A surface made mostly of helices, with greasy side chains lying among acids and lysines, poses a double chemical problem: a binder must cover the nonpolar parts while replacing the water it strips from the charged ones. The target here was a eukaryotic NIF system FeS cluster assembly NifU N-terminal domain-containing protein, possibly just one domain of it, and the binder was an antibody Fv. All structures and binding outcomes below were computed, and none has been measured.

Target sequence: MKLQIKVDENGKIIDAKFKTFGCGSAIASSSLASEWIKGKTTEYASKVRNDEIAKELCLPPVKLHCSMLAQDAIQAALKDYKKKQKKLNG

Starting design: VH: QVQLQQPGTELVNPGASLKMSCKTSGYTFAYHAVHWVKQTPGQGLEWIGAIIHLNGNTSYSQKFKGKATLTTDTSSSTAYMQLSSLTSEDSAVYYCARALISAFDYWGQGTSVTVSS VL: QIVLTQSPSSLAVSVGEKVTLSCKSSQSLVSPDSENNLLAWYQQKSGRSPKLLLHWADIRDSGVPDRFTGSGSGTDFTLTISSVKAEDLAVYYCQQSYSRRYTFGGGTKLEIK

In silico complex, binder last:
């Protein structure tokens, strides 16, 4: 699962797209997460965590790893964004 | 734009059942839970439960187990709540709402239910 | 069940005054996973549905004026309106999402003198 984000000059996430290979719960977690972070700052997106995603999807305990994949995808996309910002400022 | 549409008013007899609708638009219905909230005059807000179509999972407040039943219809992007065995204590405004990270960012206009005593 | 106690139950203030509203929880609302405070604030004007103001205790929803600020952690939370406007006449509710069985506070009615 991979999440790609576009961030404007004000630090707002203007687009979020994911590619996923998985069960319906993983797809739903990624779709929900991308809708939640659109129009938000990268700081906001960094605070989205698995427990809230799982609650929103009413996930049973055995499915909690599916929402963790969405959290991990958000964190990876933000890490890549921070690397690109350092390169541009350097 | 995200919208949740509810019927405005329902007048019902004691002992009957009532199924009310929450028609949604402007987002991917199957992937987001619909929540239901009761508000009585002079009292605060009470969470009833939630349903998400994707997996059919529900969550209910203990108080409303056996009273409320939540269902969905994906073809019309509509959530439903059925209240059974109505009494005057069920007279209230009932909201449906969409969650944003466990907070409710979009609400329907509410259905005012009156159970004649 | 997590009980939220709001105070005061009502108050009246003049336009331009600072207002502080309290919400106290019967247990901590800090997520063990995220360390976020799982509390939201809503404004409800007469005859209308609630409107989300803040979530995670202090994050304003889109379009909410910056005169609305949230603070607090754990069990004690505060909504502050730095300079009240006439349009802020409403009942204000807090709501916890720590438990899957969400609860609301009893509300604080704000009136304009």
């Amino acid at each position: 699962m991979k999440l790609q984000i576009k961030v404007d000059e004000n630090g707002k996430i203007i687009d979020a797209k994911f590619k996923t290979f998985g069960c319906g719960s993983a797809i739903a977690s990624s779709s929900l997460a991308s809708e939640w972070i659109k129009g938000k700052t990268t700081e906001y997106a960094s605070k989205v965590r698995n427990d809230e995603i799982a609650k929103e999807l009413c996930l049973p305990p055995v499915k909690l790893h599916c929402s963790m994949l969405a959290q991990d995808a958000i964190q990876a996309a933000l890490k890549d964004y921070k690397k690109k910002q350092k390169k541009l400022n350097g | 734009q995200v919208q949740l549409q509810q019927p405005g008013t329902e007048l019902v007899n004691p002992g009957a059942s009532l199924k009310m609708s929450c028609k949604t638009s402007g987002y991917t219905f199957a992937y987001h839970a619909v929540h239901w909230v009761k508000q009585t005059p002079g009292q605060g807000l009470e969470w009833i439960g939630a349903i998400i179509h994707l997996n059919g999972n529900t969550s209910y407040s203990q108080k409303f187990k056996g009273k409320a039943t939540l269902t969905t219809d994906t073809s019309s992007s509509t959530a439903y709540m059925q209240l059974s065995s109505l009494t005057s204590e069920d007279s209230a405004v009932y909201y449906c709402a969409r969650a944003l990270i466990s907070a409710f960012d979009y609400w329907g206009q509410g259905t005012s239910v009156t159970v004649s005593s | 069940q997590i009980v939220l106690t709001q105070s005061p139950s009502s108050l009246a203030v003049s336009v331009g005054e600072k207002v502080t509203l309290s919400c106290k929880s019967s247990q901590s609302l800090v997520s063990p996973d995220s360390e976020n405070n799982l509390l939201a604030w809503y404004q409800q004007k007469s005859g209308r549905s609630p409107k989300l103001l803040l979530h995670w205790a202090d994050i304003r929803d889109s379009g909410v004026p910056d005169r609305f600020t949230g603070s607090g952690s754990g069990t004690d939370f505060t909504l502050t309106i730095s300079s009240v406007k006439a349009e802020d006449l409403a009942v204000y509710y807090c709501q916890q999402s720590y438990s899957r069985r969400y609860t609301f506070g009893g509300g604080t009615k704000l009136e304009i003198k």

Numbering runs sequentially along each chain, not by an antibody scheme. Binder residues are marked heavy or light, and unmarked residues belong to the target. Each variant was built on and compared with the baseline, the best design up to that point.

The first variant was heavy L54I/light Y98F. Heavy L54, in CDR-H2, rested against A28, and light Y98, in CDR-L3, hydrogen-bonded to K55 through its backbone. The pair had essentially no predicted effect on binding. Both contacts survived, as suits a swap between isomers and a bond that needs no side chain.

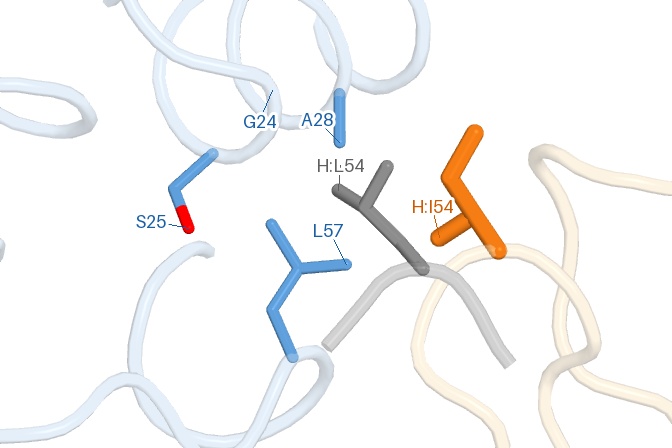
Heavy L54I near G24, S25, A28 and L57, with the old side chain gray, the new one orange and target residues blue. Throughout, dashed lines are the polar contacts of just the one model drawn; the description keeps to bonds found in a majority of the models.

In heavy H32D/S102D, the CDR-H1 histidine had lain against L32 and E35 and hydrogen-bonded to the latter, while the CDR-H3 serine only grazed E52, K55 and E56. These changes made for a worse predicted binder, with no reliable placement on the target. Two new carboxylates facing glutamates probably brought repulsion.

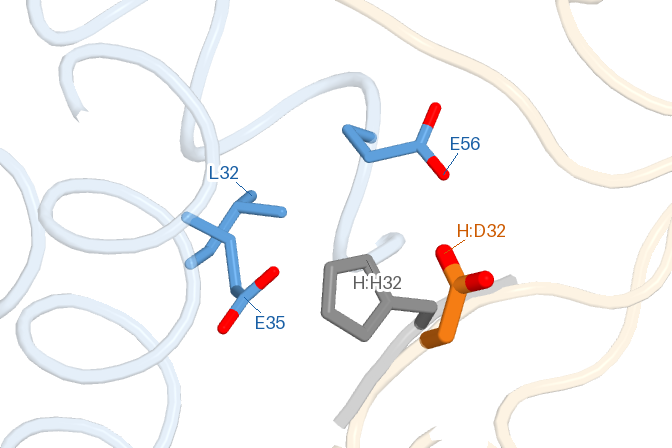
Heavy H32D beside L32, E35 and E56.

Heavy L100E/light R100Q replaced a CDR-H3 leucine that touched W36 and a CDR-L3 arginine that lay along K55 and bonded to the L59 backbone. The variant was predicted to bind about as well as the baseline. Its pose was uncertain, however, so this is weak evidence that either residue was dispensable.

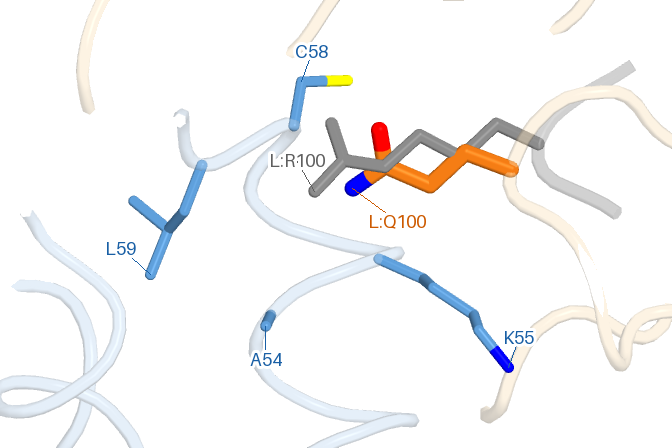
Light R100Q near A54, K55, C58 and L59.

Heavy L100V/S102T altered that same leucine on W36 and the serine at the edge of E52, K55 and E56. The predicted effect was favorable, and this became the baseline. Valine kept the W36 contact, and threonine settled against E52 and K55. Heavy H35 gained a hydrogen bond to E56 and heavy L54 reached G24, though heavy N55 lost its bond to the L57 backbone. Two compact, β-branched residues may have seated the loop more snugly.

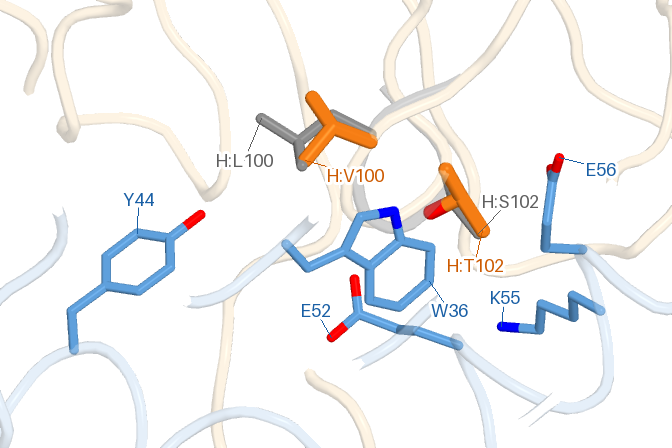
Heavy S102T and L100V among W36, Y44, E52, K55 and E56.

Next came light S99A/R100H, where the serine had no lasting target contact and the arginine bonded to the L59 backbone. The result was a poorer binder in the prediction, without a dependable pose. Histidine may have been too short to make arginine's bond, though the serine could also have mattered.

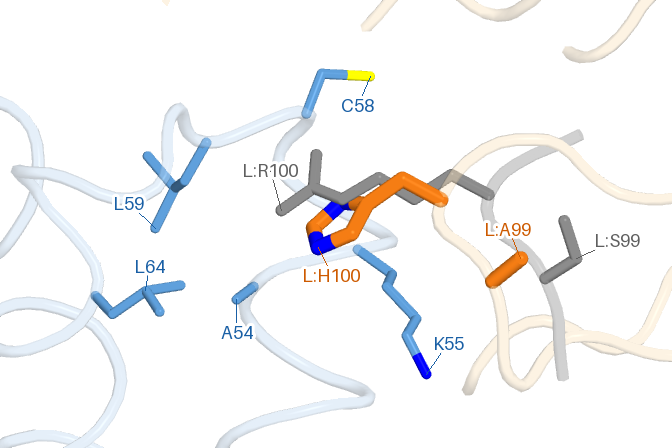
Light R100H and S99A near K55, C58, L59 and L64.

Heavy L54W/light R100E changed the leucine covering G24 and A28, along with the arginine bonded to L59. This variant was expected to bind far less avidly than the baseline, and it could not be placed with confidence. The indole may have been too bulky, and glutamate cannot donate a hydrogen bond to a backbone carbonyl.

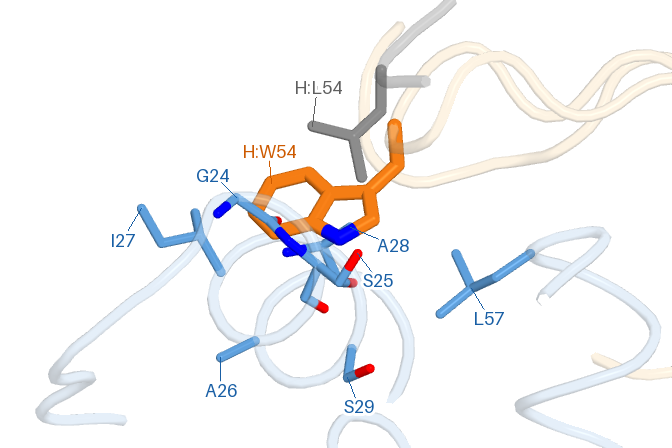
Heavy L54W, laid onto the earlier design's pose, near G24, S25, A28 and L57.

In light L38W/R100M, the CDR-L1 leucine had leaned on E52, and the arginine again supplied the L59 bond. The computed effect was strongly unfavorable, leaving no trustworthy pose. Methionine lacks arginine's donors and tryptophan may have crowded the acidic patch, but their effects could not be separated.

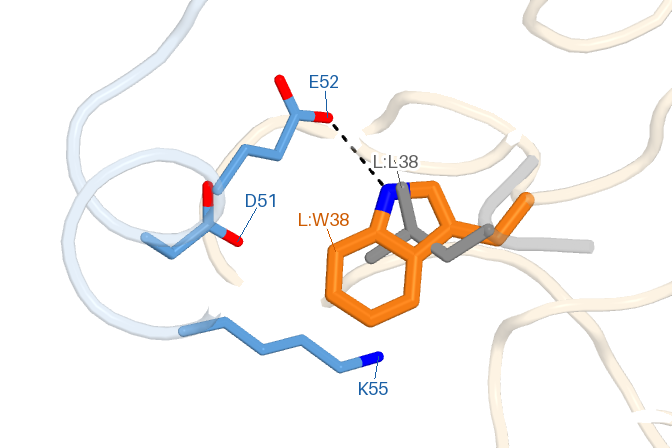
Light L38W beside D51, E52 and K55.

Heavy A99S/light W56Q involved a CDR-H3 alanine whose backbone bonded to W36 and a CDR-L2 tryptophan that spanned Y44, K47 and E52, also hydrogen-bonding to E52. Together they made for a weaker predicted binder with an unresolved pose. Losing the indole seems the likelier cause, since glutamine can offer a donor but not a broad, flat face.

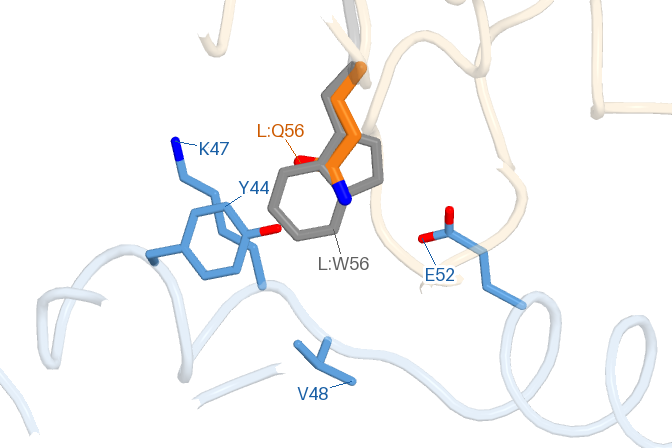
Light W56Q, laid onto the earlier design's pose, near Y44, K47, V48 and E52.

Heavy Y31W/light S34G replaced a CDR-H1 tyrosine lying over I27, A28 and S31 and a CDR-L1 serine touching R49. The variant was predicted to bind less avidly than the baseline. No firm pose emerged, so a poorly fitting ring and a loop loosened by glycine both remain possible explanations.

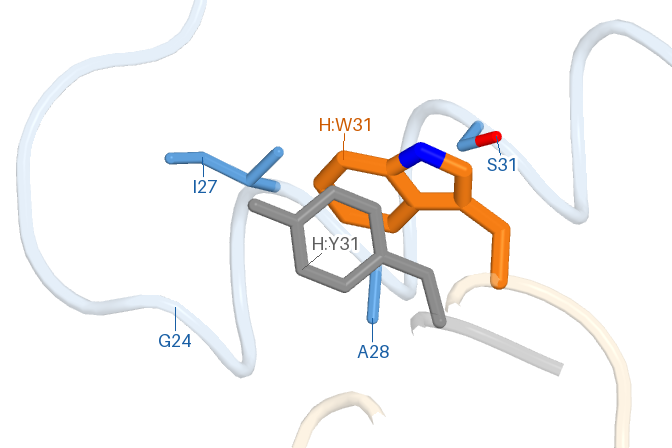
Heavy Y31W, laid onto the earlier design's pose, near G24, I27, A28 and S31.

Heavy I101P/D105E changed two CDR-H3 residues, an isoleucine against W36, V48 and E52 and an aspartate with no stable contact. The predicted effect was strongly favorable, and both changes were carried forward. Proline sat against W36 and Y44, and glutamate formed a salt bridge with K40. Heavy T28 gained hydrogen bonds to E35 and heavy N55 recovered the L57 backbone, while losses included a salt bridge from heavy R98 to E35. Proline plausibly stiffened the loop beside the aromatics, and glutamate's extra methylene probably brought K40 within reach.

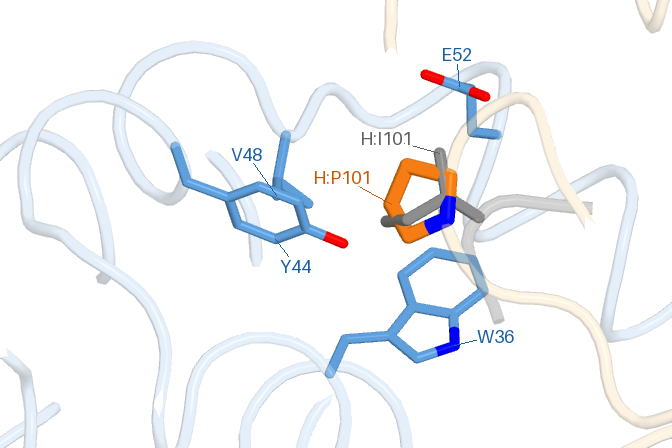
Heavy I101P among W36, Y44, V48 and E52.

In heavy Y27G/light I59K, the CDR-H1 tyrosine had only brushed E35, and the CDR-L2 isoleucine had rested on E43 and K47. The pair made for a much worse modelled binder. Glycine held no steady contact, lysine put a positive charge close to K47, and the K40 salt bridge disappeared. Repulsion is a plausible cause, as is lost support for CDR-H1.

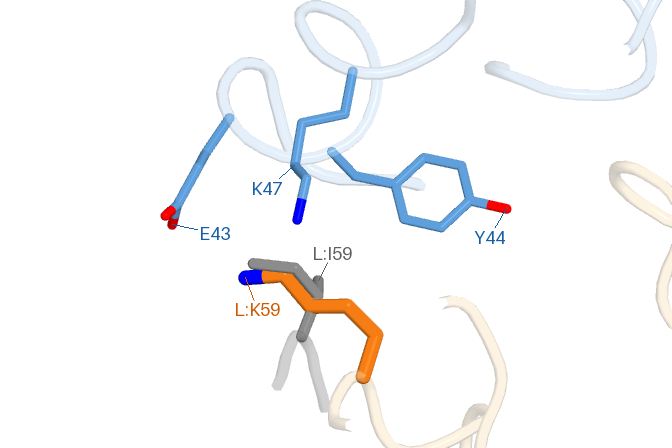
Light I59K near E43, Y44 and K47.

Heavy Y27H/P101M replaced the same tyrosine near E35 and the proline on W36 and Y44. This variant was predicted to bind much less avidly than the baseline. Histidine made no lasting contact, yet methionine touched W36, Y44, V48 and E52, more than proline had. The contacts do not readily explain the drop, which may reflect loop shape.

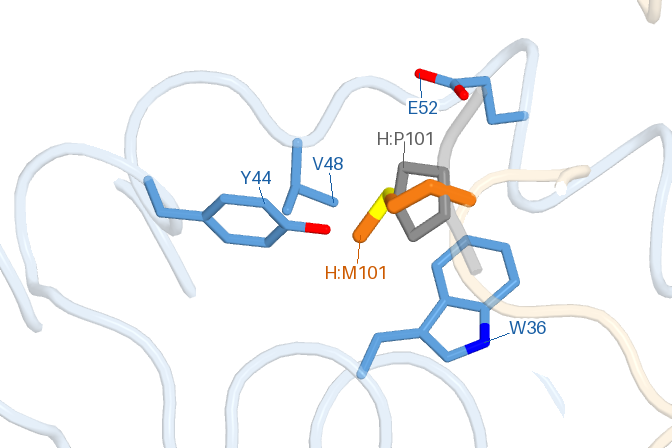
Heavy P101M among W36, Y44, V48 and E52.

Heavy H32N/light I59Y changed the histidine that touched L32 and bonded to E35, and the isoleucine on E43 and K47. The computed effect was unfavorable. Asparagine kept the E35 bond but left L32, while tyrosine bonded to T41 and lay over E43, Y44 and K47. The histidine's packing may therefore have mattered alongside its hydrogen bond.

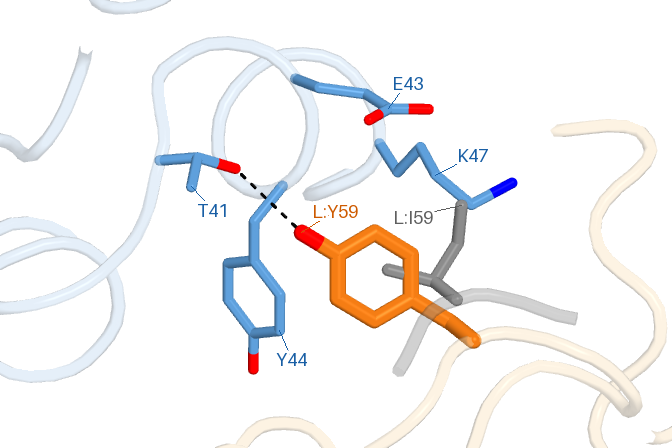
Light I59Y near T41, E43, Y44 and K47.

In heavy L54F/light L38Y, the heavy leucine had touched A28, and the light one had scarcely reached D51, E52 and K55. These changes made for a better predicted binder, which became the baseline. Phenylalanine spread over G24, S25 and A28. Tyrosine lay against D51 and E52 and hydrogen-bonded to D51, which light S31 and D33 released. Small target residues presumably left room for a flat ring, and a hydroxyl suits a carboxylate. Tryptophan, tried at both positions with other partners, may have been oversized.

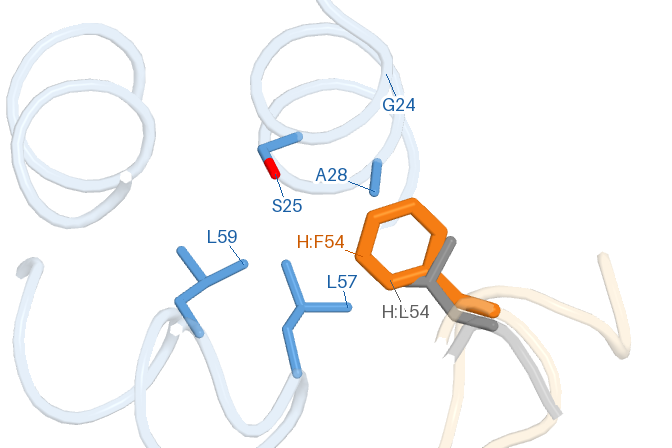
Heavy L54F near G24, S25, A28, L57 and L59.

Heavy Y31E/V100Y replaced the tyrosine on A28 and S31 and the valine on W36. The variant was expected to bind far less avidly than the baseline, and its placement was unreliable. It may have traded useful ring packing for a poorly solvated charge, crowded W36, or both.

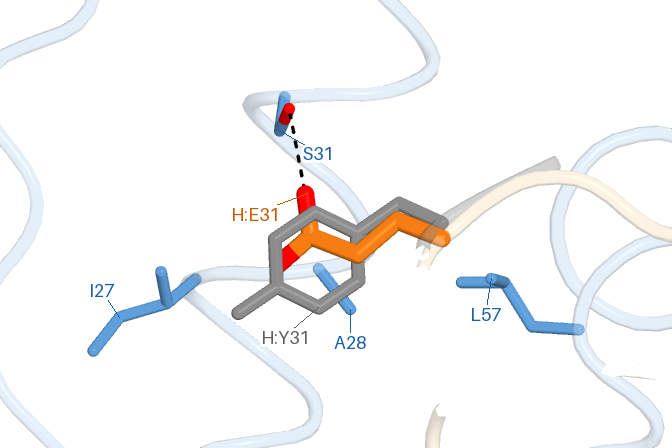
Heavy Y31E near I27, A28, S31 and L57.

Heavy T28W/light S34A changed a CDR-H1 threonine bonded to E35 through both backbone and side chain, and the serine on R49. There was no clear predicted effect, so the baseline stood. Tryptophan kept the backbone bond and lay on S31 and E35. Alanine let go of R49, which formed a salt bridge with light D33. Gains and losses apparently balanced.

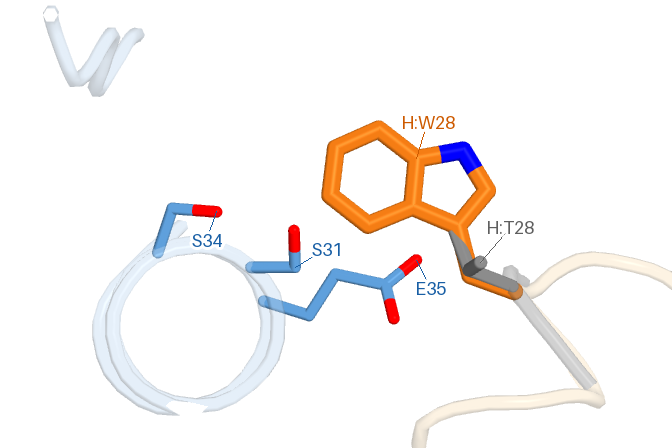
Heavy T28W beside S31, S34 and E35.

In heavy Y27H/H32Y, the tyrosine had skirted E35, and the histidine had touched L32 and bonded to E35. The exchange made for a worse predicted binder. Both new rings touched E35 and heavy Y32 still covered L32, but the histidine's hydrogen bond was gone, as was the backbone bond from heavy T28. Packing apparently could not replace those polar partners.

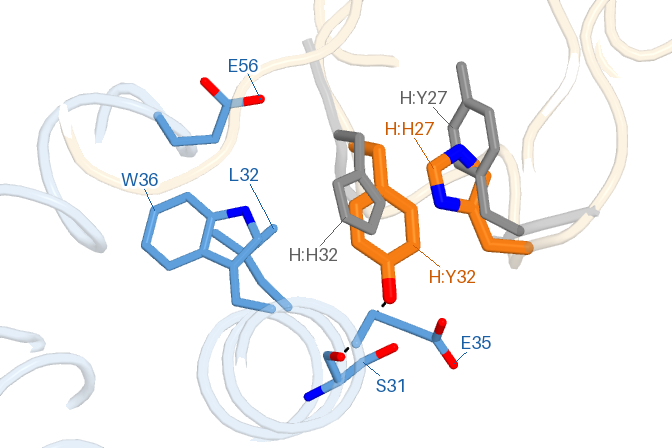
Heavy H32Y and Y27H near S31, L32, E35, W36 and E56.

Heavy I52V/light I59Y altered a CDR-H2 isoleucine on L57 and the CDR-L2 isoleucine on K47. The variant was predicted to bind about as well as the baseline and was not kept. Valine touched L57 and C58, and tyrosine bonded to T41 and covered E43 and Y44, but other contacts with C58 and W36 faded. Since light I59Y seemed tolerated here, heavy H32N was the likelier liability in their earlier pairing.

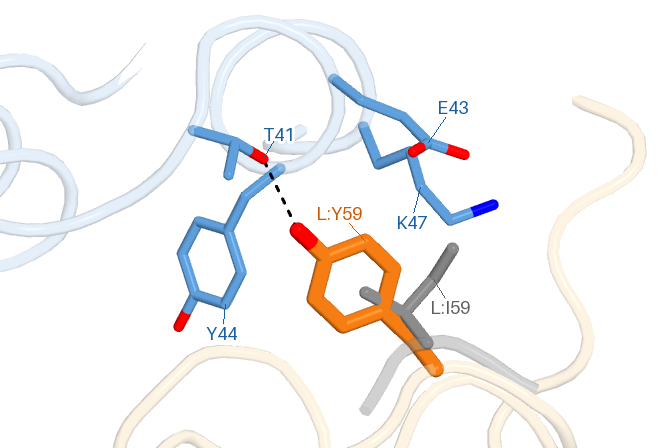
Light I59Y beside T41, E43, Y44 and K47.

The best design overall carried heavy L54F/L100V/I101P/S102T/D105E and light L38Y. It was predicted to bind far better than the start, with a confidently modelled interface.

Final design: VH: QVQLQQPGTELVNPGASLKMSCKTSGYTFAYHAVHWVKQTPGQGLEWIGAIIHFNGNTSYSQKFKGKATLTTDTSSSTAYMQLSSLTSEDSAVYYCARAVPTAFEYWGQGTSVTVSS VL: QIVLTQSPSSLAVSVGEKVTLSCKSSQSLVSPDSENNYLAWYQQKSGRSPKLLLHWADIRDSGVPDRFTGSGSGTDFTLTISSVKAEDLAVYYCQQSYSRRYTFGGGTKLEIK

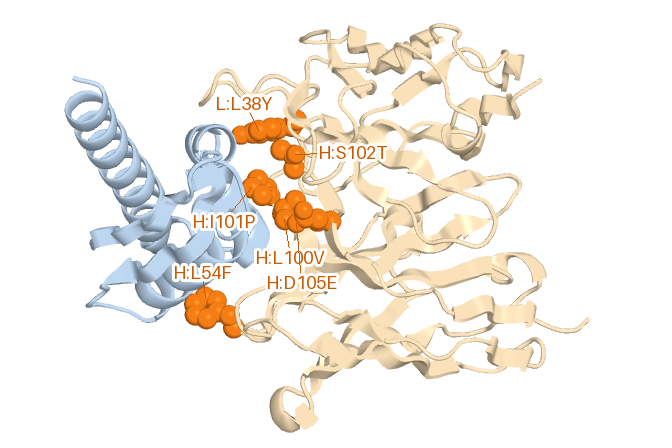
The final complex, with the target pale blue, the binder pale orange and side chains that differ from the start as orange spheres.

Because changes came in pairs, the preferences at single positions are inferences. The predictions favor compact residues against W36, namely valine at heavy 100 and proline at heavy 101, with threonine at heavy 102. They favor single aromatic rings over the helix around A28, tyrosine at heavy 31 and phenylalanine at heavy 54, and the broad indole of light W56 across Y44, K47, V48 and E52. The target's acids are best met by hydrogen-bond donors: heavy H32 for E35, heavy H35 for E56 and light Y38 for D51. K40 suits a glutamate at heavy 105, and the backbone of L57 and C58 suits the asparagines at heavy 55 and 57.

The predictions argue for keeping heavy Y27, despite its slight contact, and more tentatively light R100. They disfavor acids facing E35 or E52, lysine beside K47, tryptophan at heavy 31, heavy 54 or light 38, and tyrosine at heavy 100 or methionine at heavy 101, where matching the shape around W36 seems to count for more than touching additional residues.